# Side-chain swaps in a nanobody against a Dictyobacter haloacid dehalogenase

The target, a haloacid dehalogenase from Dictyobacter: MKYEAVIFDLFGTLVDNFPPIAFRQLLTQIADVLQAPAEEFIHIWNGELWPRRVRGEFATMHETFRYVCARLGVEPGEEQLEQAARMRYDYSRRSLVPRVDTVETLRCLKEAGYARALISDCSMEIPQLWESSALAPLIDVPIFSCVVKLKKPDPHIYALAFERLGIPAERCLYVGDGGSRELTGATDAGMQAVLICAPHEKEKGHGEHQQEVDGWQGPRIETVKEVLALVDETLEV

The starting binder, a nanobody (VHH): QLQLVESGGGLVQAGGSMRLSCAASRNLRNTGIGWHRQAPGKQRELVAKILVGRTKYADSVKGRFTISRDNTKNTVYLQMNSLKVEDTAVYYCAAYHFTYDEEYWGQGTQVTVSS

Co-folded model of the target and the binder:
Amino acid sequence: MKYEAVIFDLFGTLVDNFPPIAFRQLLTQIADVLQAPAEEFIHIWNGELWPRRVRGEFATMHETFRYVCARLGVEPGEEQLEQAARMRYDYSRRSLVPRVDTVETLRCLKEAGYARALISDCSMEIPQLWESSALAPLIDVPIFSCVVKLKKPDPHIYALAFERLGIPAERCLYVGDGGSRELTGATDAGMQAVLICAPHEKEKGHGEHQQEVDGWQGPRIETVKEVLALVDETLEV
Amino acid sequence: QLQLVESGGGLVQAGGSMRLSCAASRNLRNTGIGWHRQAPGKQRELVAKILVGRTKYADSVKGRFTISRDNTKNTVYLQMNSLKVEDTAVYYCAAYHFTYDEEYWGQGTQVTVSS
């Protein structure tokens, strides 16, 4: 048996990425509640704040909103902060709905004796929502960047997965949609990496994400269930 | 939140066997869990831990100790065979919860191996 574990990315892999238009609309509505200028709020939120959020530099959503608002000369009230936090939290809860084939695939992997791990670059709301998600019972080792204070493609975040699984890199298959050079990082860590690109998420823009996808020479799949055939040909349906 | 309670310790003659149990107050999903021990005048050391793909043992106990778990009872066991006087220690159950980055320890159980 070549592989003993499958390590998944979360967004764009087991669940959909945030649709850009809907996510921008959410951030605009949050900025409006906080009485902050939307364009500048979104620029800070998606820009300089992203790497800090995914490395766990903020303890609460309130602290995060206060930081951005202070940068913009805005002092939101407690009720405004609570409403903004609720909106952000509710959006992330809905974003954890699995793709149509995710649960069945993870269940098949579990029944066949494959370990399943997760490495996600995410902010604090994701681990807070994790235990109530449909994914939690199907993942043995969840690794969240903001909890471990490491971000892909840092080799230490992949090494942590191997340590917690008790399975060496060469026996792990990594599955991700690219971005943050995660597939390059997985390959450099000694794993076989697989690009997943769902048909409804083909366009990644013109940045580093698209560049990693366009240049990927390794295996490609479109659906989570295709992982089954990659780990063991007898699991094909 | 997660509570760990060890049991099964006591006095045993060298060459004998003993089984320790660690009961968890809730499921052990998304946790790394194992046993540590602290002999008099020594630092606490890992004895055994359950990983997803394998179990890991300290060199001093390989072949003599076996760690196992019963997920239906939220319980982890340490079977100790061919006990030596050097195995005398307080044995602690410990768990690390991956989702919350939190470490939990039991109160410990004394194992005394007499010659």
């Amino acid at each position: 048996m070549k592989y003993e574990a499958v390590i998944f990315d979360l967004f764009g892999t087991l669940v959909d990425n945030f649709p850009p238009i809907a996510f921008r609309q959410l951030l605009t509505q949050i900025a409006d509640v906080l009485q902050a200028p939307a364009e500048e709020f979104i620029h800070i939120w998606n820009g300089e704040l992203w790497p800090r959020r995914v490395r766990g530099e903020f303890a609460t959503m309130h602290e995060t909103f206060r930081y951005v608002c202070a940068r913009l000369g805005v002092e939101p009230g407690e009720e405004q902060l609570e409403q903004a936090a609720r909106m952000r939290y509710d959006y992330s809860r809905r974003s954890l709905v699995p793709r149509v084939d995710t649960v069945e695939t993870l269940r098949c992997l579990k029944e066949a004796g494959y370990a399943r791990a997760l490495i996600s670059d995410c902010s604090m709301e994701i681990p807070q929502l994790w235990e109530s998600s449909a994914l939690a019972p199907l993942i043995d080792v969840p690794i969240f960047s903001c909890v471990v204070k490491l971000k892909k493609p840092d080799p230490h975040i992949y090494a942590l997965a191997f340590e917690r699984l008790g399975i060496p890199a060469e026996r792990c298959l990594y599955v991700g949609d690219g971005g943050s050079r995660e597939l390059t990082g997985a390959t450099d860590a000694g794993m076989q990496a697989v690009l997943i690109c769902a048909p409804h998420e083909k366009e990644k823009g013109h940045g580093e994400h698209q560049q990693e996808v366009d240049g990927w020479q390794g295996p490609r799949i479109e659906t989570v269930k295709e992982v089954l055939a990659l780990v063991d040909e007898t699991l094909e349906v | 939140q997660l509570q760990l309670v060890e049991s099964g310790g006591g006095l045993v003659q060298a060459g004998g066997s003993m089984r320790l149990s660690c009961a968890a107050s809730r499921n052990l999903r998304n946790t790394g869990i194992g046993w540590h021990r602290q002999a008099p005048g020594k630092q606490r050391e890992l004895v055994a831990k359950i990983l997803v793909g394998r179990t890991k043992y300290a060199d001093s106990v390989k072949g003599r100790f076996t760690i196992s778990r019963d997920n239906t009872k939220n319980t982890v066991y340490l079977q100790m065979n061919s006990l030596k006087v050097e195995d005398t220690a307080v044995y602690y159950c410990a768990a690390y919860h991956f989702t919350y980055d939190e470490e939990y320890w039991g109160q410990g159980t004394q194992v005394t191996v007499s010659s």

The site spanned helical target residues, including P127, W130, E131 and R164, and the strand residues V141 and P142. The binder's CDR1 lay along the target's P137 to P142 and reached E131. CDR2 met A115, D140, L165 and G166, while CDR3 covered a mostly nonpolar surface bordered by E131 and R164.

Numbering is sequential along each chain and follows no antibody scheme. Every structure and outcome here was computed, not measured. Each candidate carried one swap and was compared with the parent, the best design up to that point.

## The CDR2 edge

With L51→Y, the candidate was level with the parent by the score, so L51 was retained. The leucine had touched the target's G166, whereas the tyrosine spread along E163 to G166. The binder's R54 gained a salt bridge to the target's E4, but its V52 and G53 lost their backbone hydrogen bonds to L165. These changes may have offset each other.

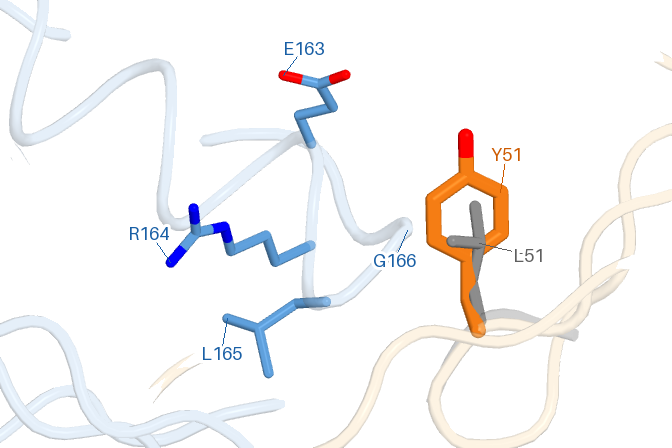
L51→Y beside target residues E163 to G166, with the old side chain in gray, the new one in orange and the target in blue. Each close-up shows one of several predicted models, with close polar atoms joined by dashes; the text follows the consensus of the predictions, so the two can differ.

## CDR3 over the strands and helices

F98→R was computed to be strongly unfavorable and was discarded. The phenyl ring had rested against the target's V141, P142 and R164, and with arginine the binder could not be placed reliably. A positive charge probably suited neither the nonpolar residues nor the neighboring R164.

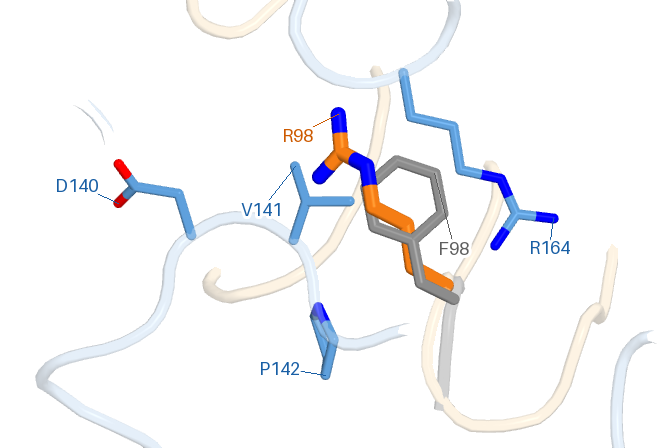
F98→R with target residues D140, V141, P142 and R164.

Y100→F outperformed the parent in silico and was carried forward. The tyrosine had leaned on the target's E131, while the phenylalanine lay against P127 and Q128, and the binder's H97 gained a hydrogen bond to E131. Removing the hydroxyl may have let the ring settle on the proline and left the glutamate more accessible to a polar partner.

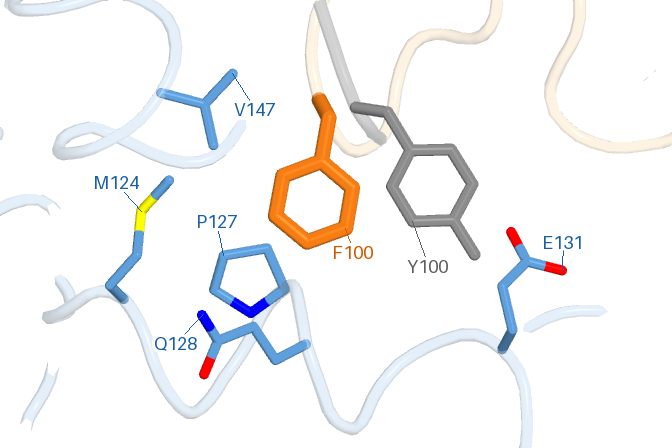
Y100→F among target residues M124, P127, Q128, E131 and V147.

The modelled interface deteriorated with T99→L, and T99 stayed. Both side chains contacted the target's P127, W130 and F144, but only threonine hydrogen-bonded to E131. Elsewhere, the binder's N30 lost its hydrogen bond to W130, H97 its bond to E131, and F98 its contact with P142. Leucine, bulkier and without a hydroxyl, seemed to unsettle its neighbors.

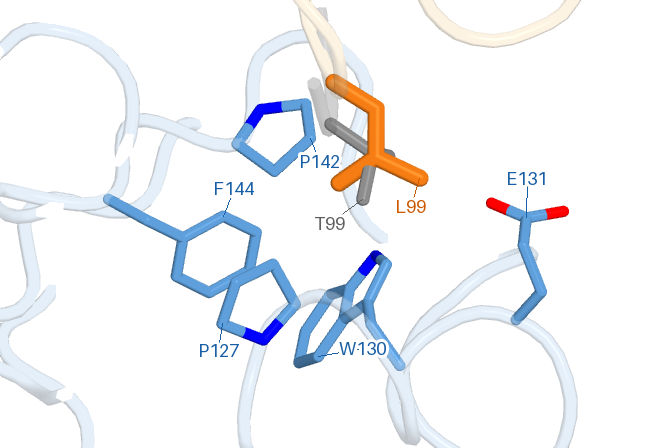
T99→L with target residues P127, W130, E131, P142 and F144.

## CDR2 and CDR1 around the target's D140 loop

V52→G was superior by the score and became part of the parent. Valine had contacted the target's A115, D140 and L165, with a backbone hydrogen bond to L165, whereas glycine only grazed D140. The binder's N30 exchanged a hydrogen bond to the backbone of D140 for one to that of A136, and R54 reached the target's I167. Meanwhile R29 lost its salt bridge to E131, and L51 left G166. The contacts alone did not explain the gain, although a more flexible CDR2 may have let the binder seat itself better.

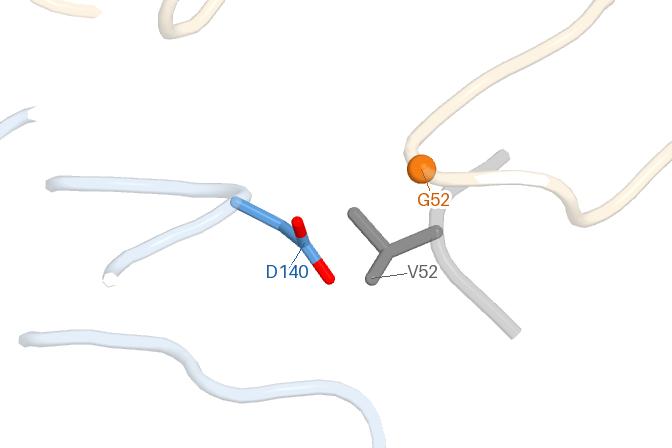
V52→G near target residue D140, with the old binder laid onto the new pose.

N30→G underperformed in silico and was dropped. This CDR1 asparagine had hydrogen-bonded to the target's W130 and to the backbone of A136 and I139, while touching P142. Glycine held no lasting contact. New interactions, from the binder's R29 to the E131 backbone and from L51 to D140, apparently could not replace the amide.

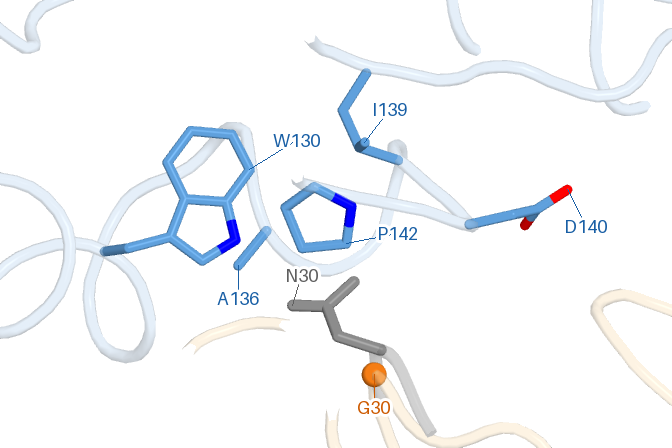
N30→G with target residues W130, A136, I139, D140 and P142.

The modelled interface improved with R29→N, and this candidate became the parent. Arginine had lain against the target's A136 and P137, and asparagine kept only P137, so the contacts gave no clear reason. Since R29 had already lost its salt bridge, a shorter, neutral side chain may have been less costly to hold in place.

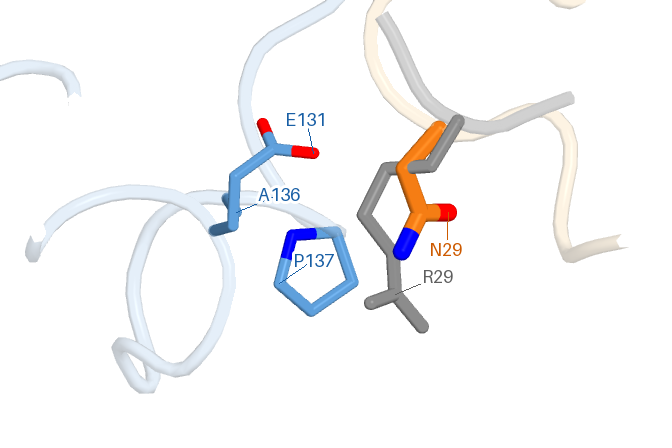
R29→N beside target residues E131, A136 and P137.

## The surface around the target's R164

F98→Q was far inferior by the score and was not kept. Glutamine still touched the target's P142 and formed a hydrogen bond to R164, but it lacked the ring's contact with V141. The binder also lost the salt bridge from R26 to E131 and the hydrogen bond from Y96 to R164. A new polar bond appeared to be a poor trade for broad nonpolar contact.

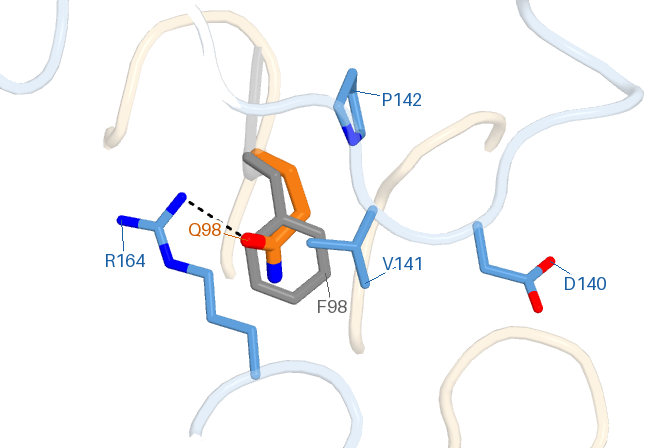
F98→Q with target residues D140, V141, P142 and R164.

Y96→T was computed to be about neutral, leaving the parent unchanged. The tyrosine's hydrogen bond to the target's R164 disappeared and threonine found no stable partner, while the binder's T99 gained contact with W130. This suggested that the bond contributed little.

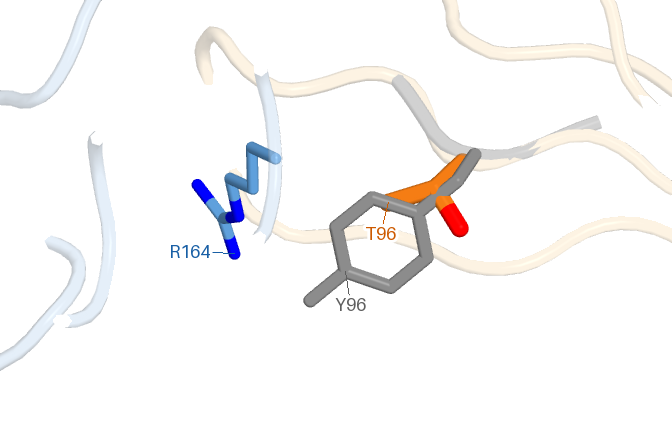
Y96→T beside target residue R164.

With F98→D, the modelled interface deteriorated sharply, and F98 remained. The ring's contacts with the target's V141, P142 and R164 gave way to a complex too uncertain to interpret. Aspartate could in principle pair with R164, yet it fared as poorly as arginine and glutamine had. The likely common cause was the loss of a large hydrophobic side chain.

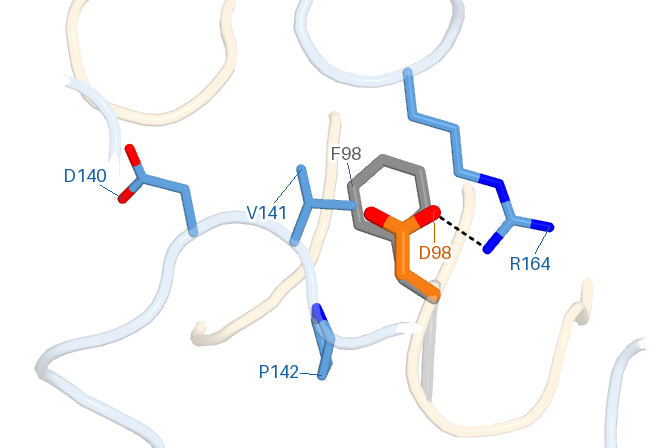
F98→D with target residues D140, V141, P142 and R164.

Y96→F roughly matched the parent in silico and was not adopted. Without the hydroxyl, the ring could not hydrogen-bond to the target's R164 and merely brushed it, while the binder's D101 picked up contact with V147. Again the bond looked dispensable.

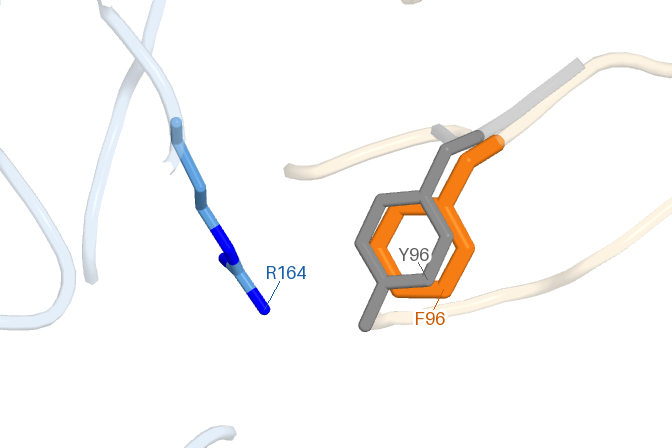
Y96→F beside target residue R164.

L51→I left the modelled interface about as good as before, so the parent stood. In this parent, the CDR2 leucine rested on the target's D140, whereas isoleucine only skimmed V141 and R164. Together with the tyrosine result, this implied a position tolerant of different hydrophobic shapes.

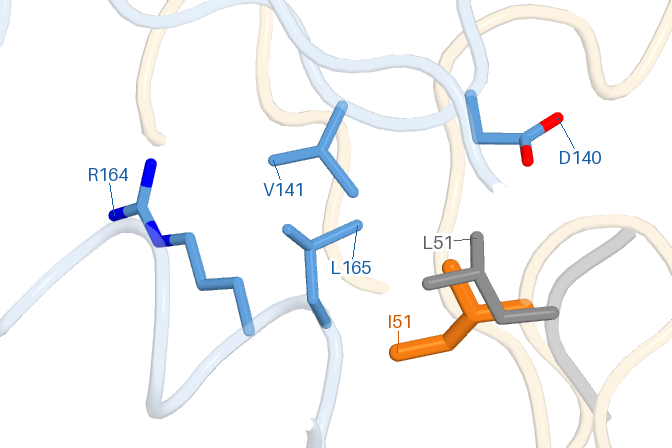
L51→I with target residues D140, V141, R164 and L165.

## The flanks of CDR3

F100→N was inferior by the score and was set aside. Phenylalanine had covered the target's P127, Q128 and E131, but asparagine made only a glancing contact with V147, which the binder's D101 now also touched. The small amide probably could not cover this helical surface, where the nonpolar ring had also been favored over tyrosine.

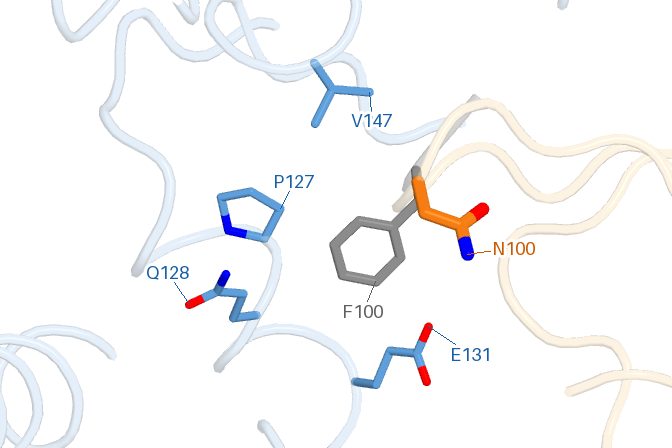
F100→N with target residues P127, Q128, E131 and V147.

Y96→N made no appreciable difference by the score, and Y96 was kept. Asparagine scarcely reached the target's R164, the tyrosine's hydrogen-bond partner. Taken with threonine and phenylalanine, it suggested that neither ring nor hydroxyl was needed here.

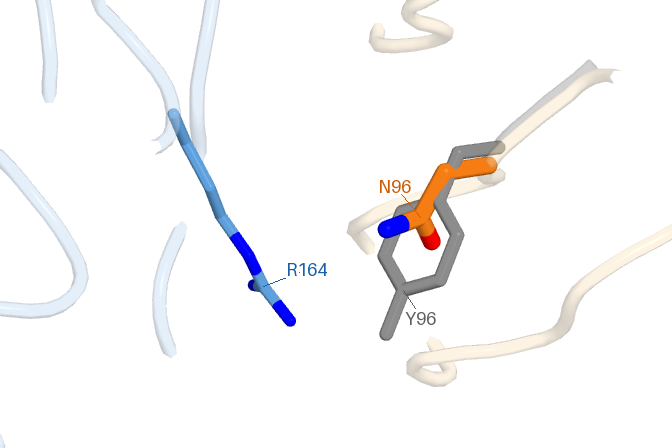
Y96→N beside target residue R164.

## CDR1 beside the target's W130

N30→W was computed to be highly unfavorable and was rejected. Tryptophan made no persistent contact, forfeiting the asparagine's hydrogen bonds to the target's W130, A136 and I139. The binder's R26, N29 and R54 also parted from E131, P137 and I167, respectively, although H97 gained contact with E131 and T99 with W130. The penalty exceeded that of glycine, perhaps because the swap both removed the amide and added bulk that did not fit.

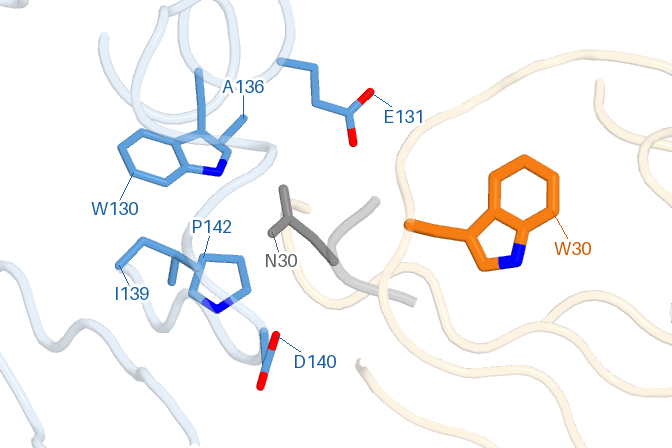
N30→W among target residues W130, E131, A136, I139, D140 and P142.

## The whole interface

The best design carried R29→N/V52→G/Y100→F and far outperformed the starting nanobody in silico, with a confidently predicted interface.

Its sequence: QLQLVESGGGLVQAGGSMRLSCAASRNLNNTGIGWHRQAPGKQRELVAKILGGRTKYADSVKGRFTISRDNTKNTVYLQMNSLKVEDTAVYYCAAYHFTFDEEYWGQGTQVTVSS

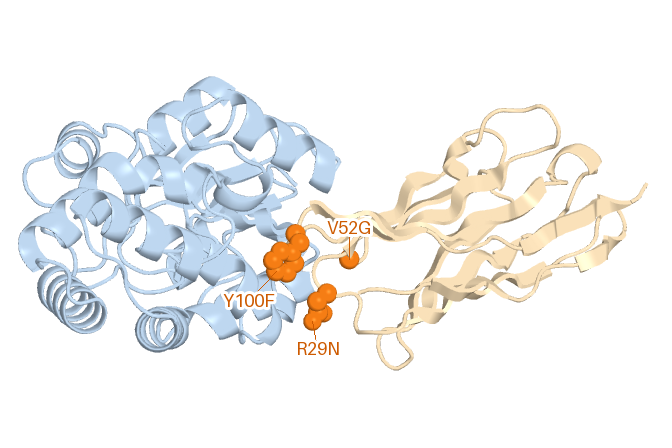
The whole final complex, with the target in pale blue, the binder in pale orange and the side chains that differ from the start as orange spheres.

The predictions favored a binder anchored at positions 98 and 30. Position 98 needed a large hydrophobic side chain, here phenylalanine, against the target's V141, P142 and R164. Position 30 needed a compact amide that could hydrogen-bond to the target's W130 and the backbone of A136 and I139. In support, the binder's T99 offered a small side chain with a hydroxyl for E131, and F100 laid a nonpolar ring over P127 and Q128.

Glycine was favored over valine at binder position 52 and, in that background, asparagine over arginine at 29. Positions 51 and 96 tolerated every swap tried. The predictions argued against charged or polar residues at 98, leucine at 99, more polar side chains at 100, and either removing the side chain at 30 or replacing it with a bulky ring.